# Reading an antibody interface on a lysozyme inhibitor domain protein

The target is a C-type lysozyme inhibitor domain-containing protein from Bacteroidota, possibly just one domain of it. The site spans strands and loops rich in charged and polar side chains.

Target sequence: MRHTYLFVLLTFVATSISTSCIKEKETQPMSCVLETANAVFTEASIEVTYTLEVSGDYQVASFYYYDETGKVIIENPTGPSSITVALTNQKLLKAGAEGSVKTGAMKVSYTAQTNTNLYTGSDQCVQTTQ

Starting antibody Fv, numbered sequentially along each chain: VH: EVQLVESGGALVQPGRSLRLSCAASGFTFSYYAMHWVRQAPGKGLEWVSGITGSSSRTGYADSVKGRFTISRDNAKNSLYLQVNSLRAEDTALYYCVKLDLLNTGVDNEGYYLAYWGQGTLVTVSS VL: DIVMTQFPLSLPVTPGEPASISCRSSQSSPFSSIDKELDWYLQKPGQSPQLLIYLASNRASGVPDRFSGSGSGTDFTLKISRVEAEDVGVYYCMQNERWLTFGQGTRLEIK

Structure prediction before any mutation:
Amino acid sequence: MRHTYLFVLLTFVATSISTSCIKEKETQPMSCVLETANAVFTEASIEVTYTLEVSGDYQVASFYYYDETGKVIIENPTGPSSITVALTNQKLLKAGAEGSVKTGAMKVSYTAQTNTNLYTGSDQCVQTTQ
Amino acid sequence: EVQLVESGGALVQPGRSLRLSCAASGFTFSYYAMHWVRQAPGKGLEWVSGITGSSSRTGYADSVKGRFTISRDNAKNSLYLQVNSLRAEDTALYYCVKLDLLNTGVDNEGYYLAYWGQGTLVTVSS
Amino acid sequence: DIVMTQFPLSLPVTPGEPASISCRSSQSSPFSSIDKELDWYLQKPGQSPQLLIYLASNRASGVPDRFSGSGSGTDFTLKISRVEAEDVGVYYCMQNERWLTFGQGTRLEIK
């Protein structure tokens, strides 16, 4: 019995599948140095709320505010923060933060509402997609 | 006329406890953070502890953490320091200290250690 | 846990000559934009400490122009351009960013 082996010559058209180096949206971290302006109040006492707001892809190294002892530092906060303190006798109204954002935001602010005045200040760092 | 008068210092043996007090007058006590600062004989100043006006935050030097407790009674205009497990190195004159503003009016540039009591002497000796 | 280290600890000076005191912090400020929470105090013999310099370089009210402060980060300097007899006492640097810490003190004396 003759066994005929059919050799099929397969011509491979080599389609080079180029793995194109299309990097998906590569956003570099943006350094953020935030500080509110000082404010002066005339009331004998106020309540101020200091706020750290964060969103997206962020890293906060430090957040600070001023109370009646001076600067209060919170290192490596894990998320948003809101702190209300009483200030008297024209004590300092200031907050700040340092960190970075890729696609996101960091914001520091204060608000103090009295019967006669509204004291606010803010600073923010925002990076959208590129 | 801010006045700060410390009391409760004594000669004690190691391991004993004392309660130091500071009577405050001439200002609205609850509005101000207060500090204890000590000075060993012939030595420098050492911050010991601090407390906010509402007692919402307290702080301690590492040398006293776990042994000393700061507190205040705003109704009595009084600041306290409970000093436990006393050691020879705690021998010092203990000052009650009040912060004040660096400026008044339109600019506030910070706070400073403005008013110091006369101190109360703690001597720890066997 | 910030340590403040002063140099020198003893400073004898001839009247009319300059003086310089160094202060080094064991840690820098975590903030690149605000790094000068450093004050200088003078304790004259038998007196309570009094503020000389705040925020590293600002003279307190009533402090003579011969006193000046400088520095940032971890290294700070107090200078007296012409020492007078009334300047005798112990000089302290103090950080006030994380509670308070004093340096060891520098005793200035007239020789």

Every structure here is predicted, and every binding outcome is inferred from those predictions rather than measured.

At the start, the heavy chain surrounds the target's D67–G70 loop and reaches T88–L92, while the light chain meets target residues including Y66, K71, I73 and E75. Each variant is built on and compared with the reference, the best design so far.

## Heavy-chain R57F + L101H

Is the R57F + L101H variant predicted to be the better binder here?

Prediction: No, far worse. Heavy-chain R57 forms a salt bridge with target D67, hydrogen-bonds to T69 and rests against V72, while heavy-chain L101 touches target Q90. Phenylalanine can make neither polar link, a plausible cause, though the histidine may share the blame. The variant cannot be placed reliably, so its contacts are unknown.

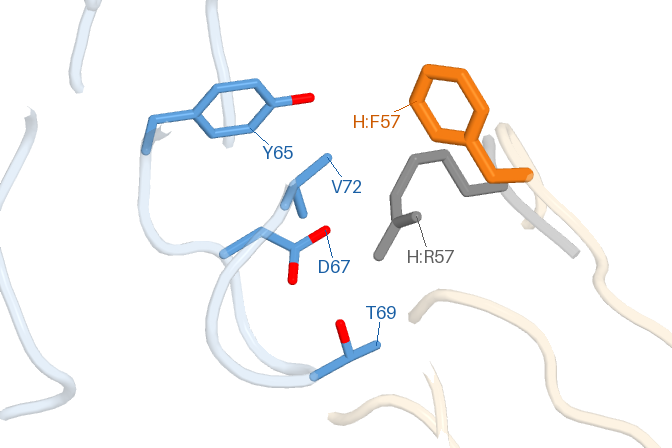
Heavy-chain R57F overlaid on the reference pose, with the old side chain gray, the new one orange and target D67, T69 and V72 blue. Only one of the repeated predictions is pictured each time, with dashes for its possible hydrogen bonds; a bond that most other predictions lack is treated as absent in the text.

## Light-chain E37H

With E37H, does the binder become less sticky toward the target?

Prediction: Yes, much less sticky. Light-chain E37 hydrogen-bonds to target Y66 and pairs with the positive charge of K71. No dependable complex emerges with histidine, probably because it lacks the negative charge that suits this lysine.

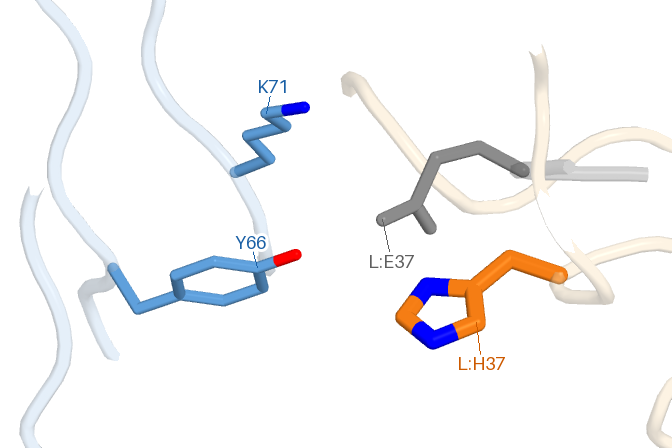
Light-chain E37H beside target Y66 and K71.

## Light-chain W99V

Is W99V expected to be affinity-enhancing or affinity-reducing?

Prediction: Strongly reducing. Light-chain W99 lies against target T69. Valine's placement is uncertain, but it is likely too small to cover the surface that the broad indole ring does.

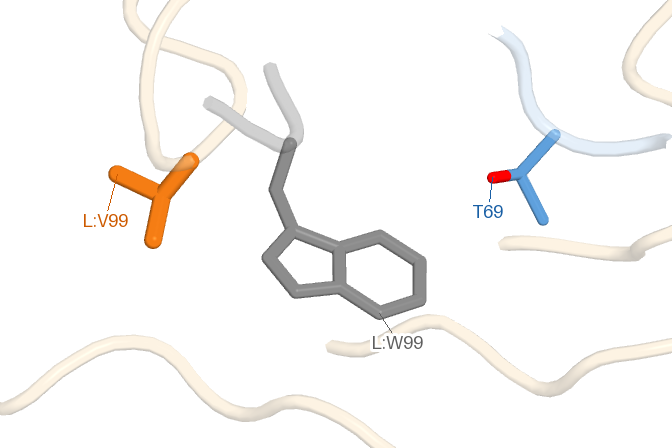
Light-chain W99V overlaid near target T69.

## Heavy-chain Y32V + light-chain S33T

Does Y32V + S33T affect how the binder binds the target?

Prediction: It seems to: binding weakens. Heavy-chain Y32 hydrogen-bonds to target N89 and leans on K91, whereas light-chain S33 has no consistent partner. The new contacts are unresolved. Losing tyrosine's ring and hydroxyl is the natural suspect, but neither replacement is tested alone.

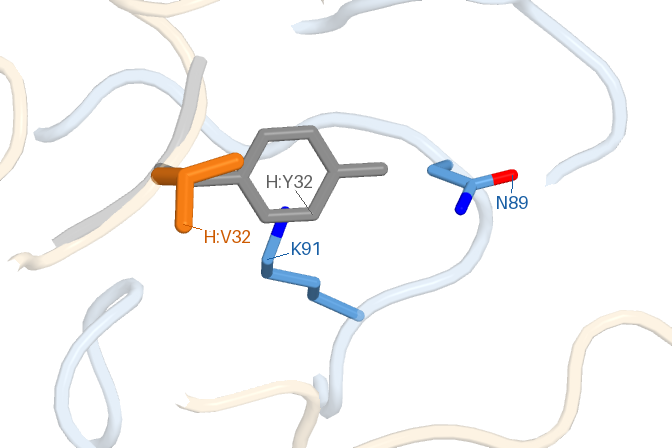
Heavy-chain Y32V overlaid near target N89 and K91.

## Heavy-chain R57Y + Y111Q

Any binding benefit from R57Y + Y111Q?

Prediction: None, the pair is a liability. Heavy-chain Y111 hydrogen-bonds to the target backbone at D67 and L92 and sits against T69, G70 and K91. Glutamine lacks that ring, and tyrosine at 57 lacks the charge that attracts target D67. Either loss could matter, and the variant's geometry is too uncertain to say more.

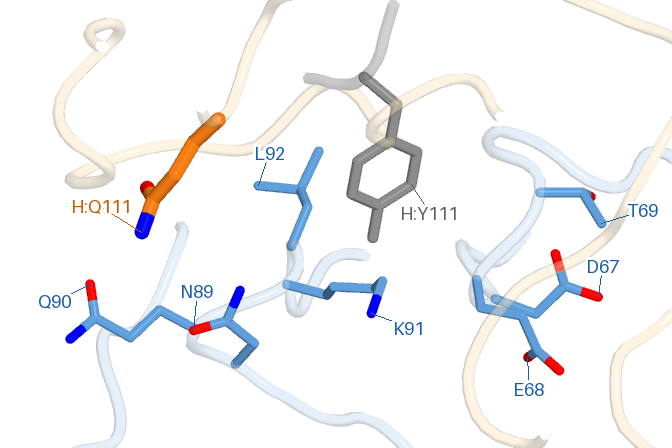
Heavy-chain Y111Q overlaid near target D67, T69, K91 and L92.

## Heavy-chain Y31S + V106P

Would Y31S + V106P hurt the binder's grip on the target?

Prediction: No, it would improve it greatly. Heavy-chain Y31 touches target T88 and bonds through its backbone to T88 and K91. Serine keeps the backbone bond to K91, hydrogen-bonds to T88 and N89, and nestles against N89, suggesting that a small polar group suits this spot.

Neither valine nor proline at 106 holds a target contact, though proline might stiffen CDR-H3, so the credit cannot be assigned. Elsewhere, heavy-chain Y111 trades contact with target T69 for L92, and light-chain S32 loses its backbone bond to target E98. Both replacements join the reference.

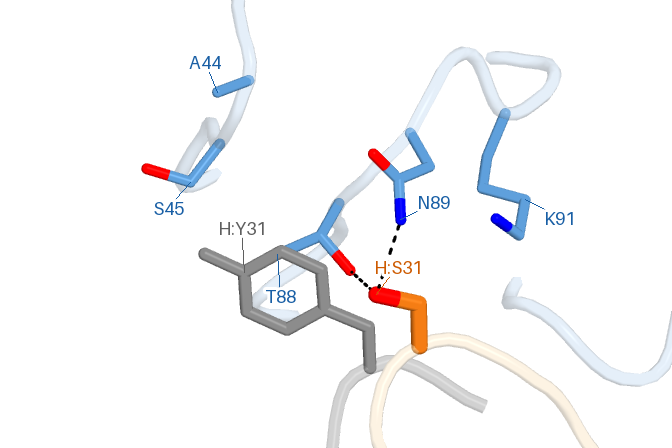
Heavy-chain Y31S beside target T88, N89 and K91.

## Heavy-chain A33N

Is the A33N variant predicted to be the better binder?

Prediction: No, far worse. The methyl group of heavy-chain A33 tucks against target E68 and T69. Asparagine yields no trustworthy arrangement, perhaps because its larger, polar side chain disturbs that close fit.

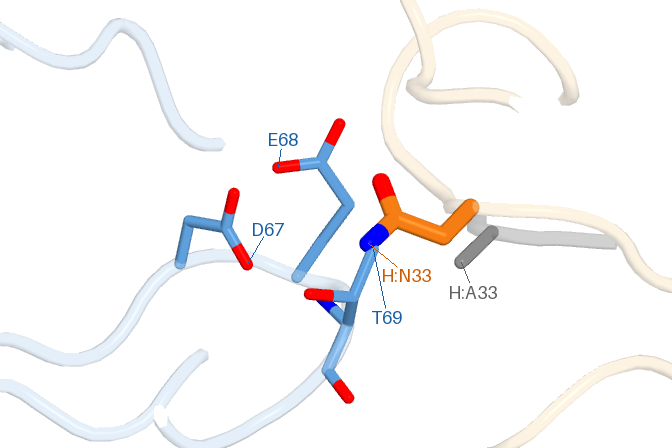
Heavy-chain A33N overlaid near target D67, E68 and T69.

## Heavy-chain A33S + light-chain D35S

With A33S + D35S, does the binder become less sticky?

Prediction: Yes, far less. Light-chain D35 forms a salt bridge with target K94, although it also sits near the like-charged target E35. Serine removes both attraction and repulsion, while heavy-chain S33 adds a hydroxyl where a methyl fits. With the new contacts unknown, either replacement could be responsible.

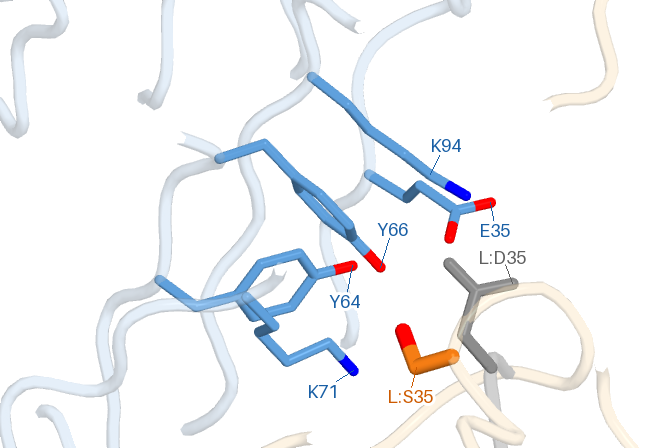
Light-chain D35S overlaid near target E35 and K94.

## Light-chain I34S

Should we expect I34S to enhance or reduce affinity?

Prediction: To reduce it sharply. Light-chain I34 only grazes target V33 and E35, and the serine variant has no clear placement. Such slight contacts do not explain the loss, though isoleucine may help shape CDR-L1.

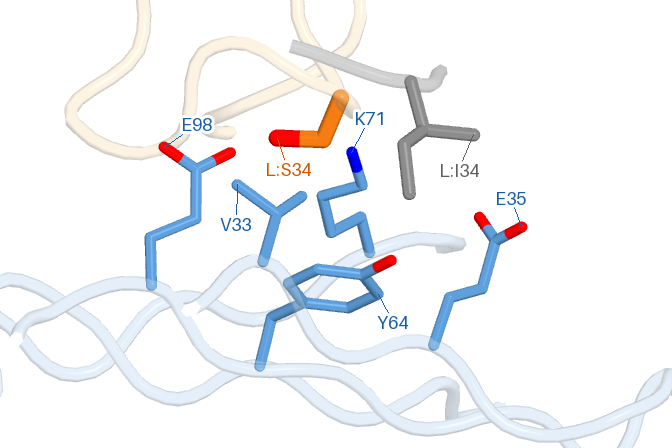
Light-chain I34S overlaid near target V33 and E35.

## Light-chain S32H

Does S32H affect binding to the target?

Prediction: It seems to: binding improves. Light-chain S32 now only brushes target E98, whereas histidine hydrogen-bonds to it, plausibly thanks to its longer reach. Heavy-chain L101 also gains contact with target L92, and heavy-chain D107 bonds to the target's N38 backbone, while heavy-chain Y111 loses its bond to the target's D67 backbone. S32H is carried forward.

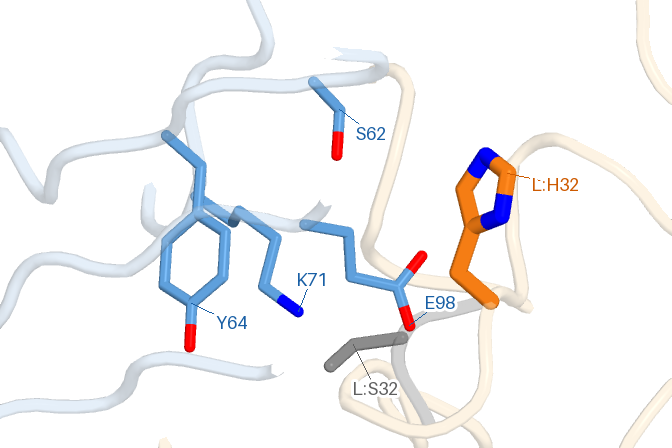
Light-chain S32H beside target S62, Y64 and E98.

## Heavy-chain D107Y + light-chain R98W

Any binding benefit from D107Y + R98W?

Prediction: None, it is a serious liability. Light-chain R98 lies along target I73 and forms a salt bridge with E75, while heavy-chain D107 bonds to the target's N38 backbone. Both replacements exchange a charge for a bulky ring, and either might explain why no convincing complex forms.

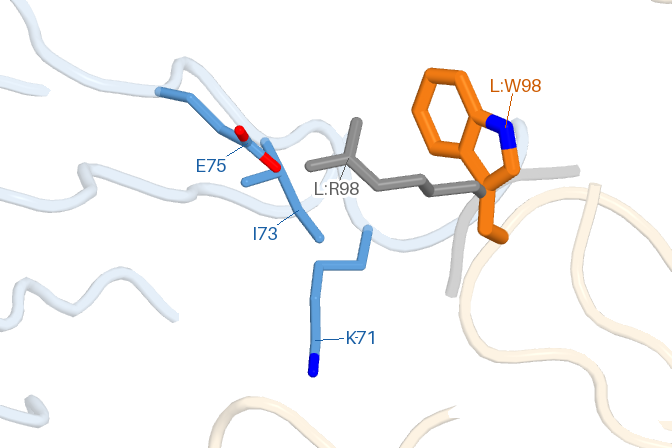
Light-chain R98W beside target K71, I73 and E75.

## Light-chain I34Y

Would I34Y hurt the binder's grip?

Prediction: Yes, it would weaken binding greatly. Light-chain I34 has no lasting target contact in this reference, and tyrosine's position is unresolved, so contacts offer no explanation. Since serine also fares badly, the loop may need isoleucine's particular nonpolar shape.

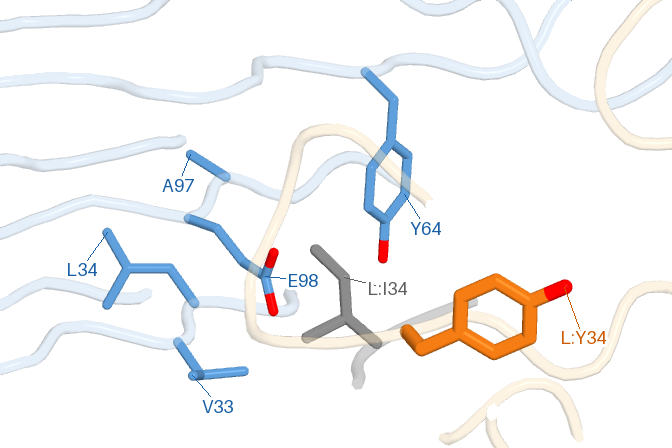
Light-chain I34Y overlaid near target V33, Y64 and E98.

## Heavy-chain A33H

Is the A33H variant predicted to bind better?

Prediction: No, much worse. Histidine brings a ring to where alanine meets target E68 and T69, and no reliable fit results. Together with the asparagine and serine variants, this suggests little tolerance for added bulk or polarity.

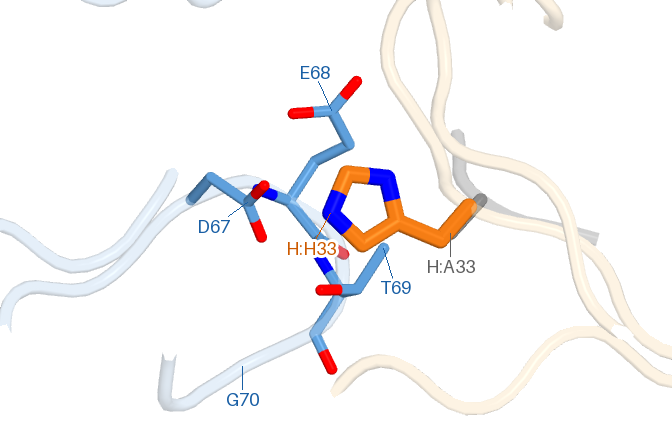
Heavy-chain A33H overlaid near target D67, E68, T69 and G70.

## Heavy-chain R57H + light-chain E37F

With R57H + E37F, does the binder become less sticky?

Prediction: Yes, by a wide margin. Histidine is shorter than arginine and mostly neutral, so it probably cannot sustain the salt bridge to target D67. Phenylalanine cannot reproduce the hydrogen bond from light-chain E37 to target Y66 or offer a negative charge beside K71. The new contacts are uncertain, and the two effects cannot be separated.

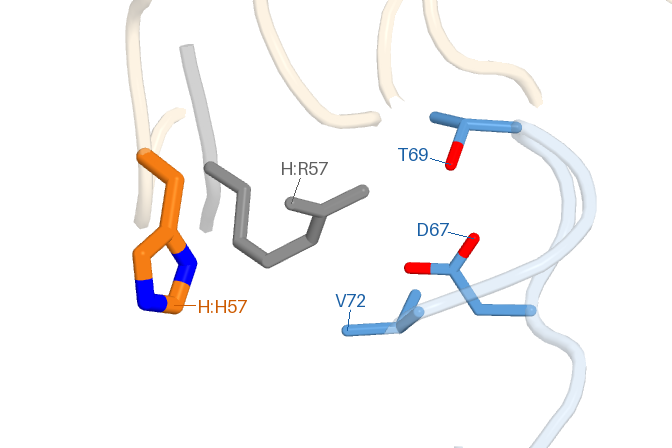
Heavy-chain R57H overlaid near target D67, T69 and V72.

## Heavy-chain E109A + light-chain L100R

Is E109A + L100R expected to be affinity-enhancing or affinity-reducing?

Prediction: Enhancing. Light-chain L100 makes no regular target contact, but arginine reaches the target's T69 backbone with a hydrogen bond. Heavy-chain E109 bonds to target N38 and presses on V40 and L92, while alanine merely skims the latter two. Heavy-chain D107 also loses its bond to target N38. Arginine's new bond may outweigh these losses, or removing glutamate's charge from a nonpolar patch may itself help. Both replacements are kept.

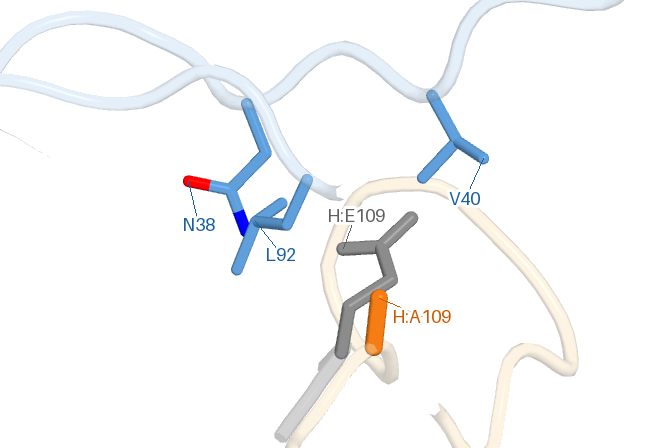
Heavy-chain E109A beside target N38, V40 and L92.

## Heavy-chain Y31S + V106P + E109A + light-chain S32H + L100R

This combination is the best of the series, predicted to bind far better than the start.

Final sequence: VH: EVQLVESGGALVQPGRSLRLSCAASGFTFSSYAMHWVRQAPGKGLEWVSGITGSSSRTGYADSVKGRFTISRDNAKNSLYLQVNSLRAEDTALYYCVKLDLLNTGPDNAGYYLAYWGQGTLVTVSS VL: DIVMTQFPLSLPVTPGEPASISCRSSQSSPFHSIDKELDWYLQKPGQSPQLLIYLASNRASGVPDRFSGSGSGTDFTLKISRVEAEDVGVYYCMQNERWRTFGQGTRLEIK

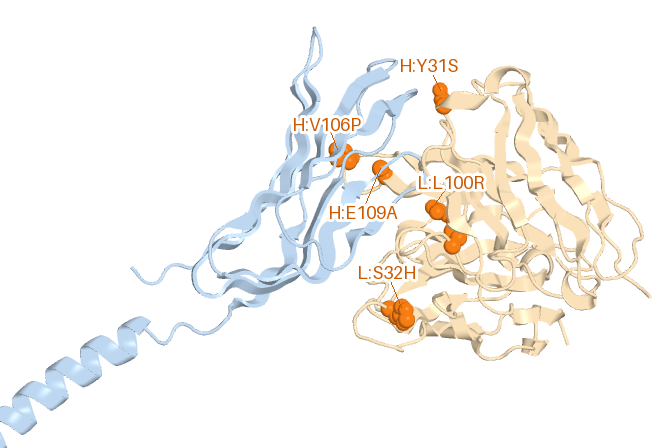
The final complex, with the target pale blue, the binder pale orange and side chains that differ from the start as orange spheres.

What does this target want? The predictions favor a close embrace of its D67–G70 loop: a small nonpolar alanine at heavy-chain 33, a long positive arginine at heavy-chain 57, and aromatic rings at heavy-chain 111 and light-chain 99. They also favor complementary charges, with light-chain E37 and E97 beside target K71, and light-chain R98 beside target E75.

Hydrogen-bonding groups of suitable length appear in each improved design. Heavy-chain S31 meets target T88 and N89, and light-chain R100 meets target T69, though each arrives with a second replacement. Light-chain H32 is favored on its own, although its bond to target E98 is not among the final contacts.

The predictions argue against neutralizing the paired charges, enlarging heavy-chain A33 or shrinking the central aromatic rings. They also favor keeping light-chain I34, however little of the target it touches.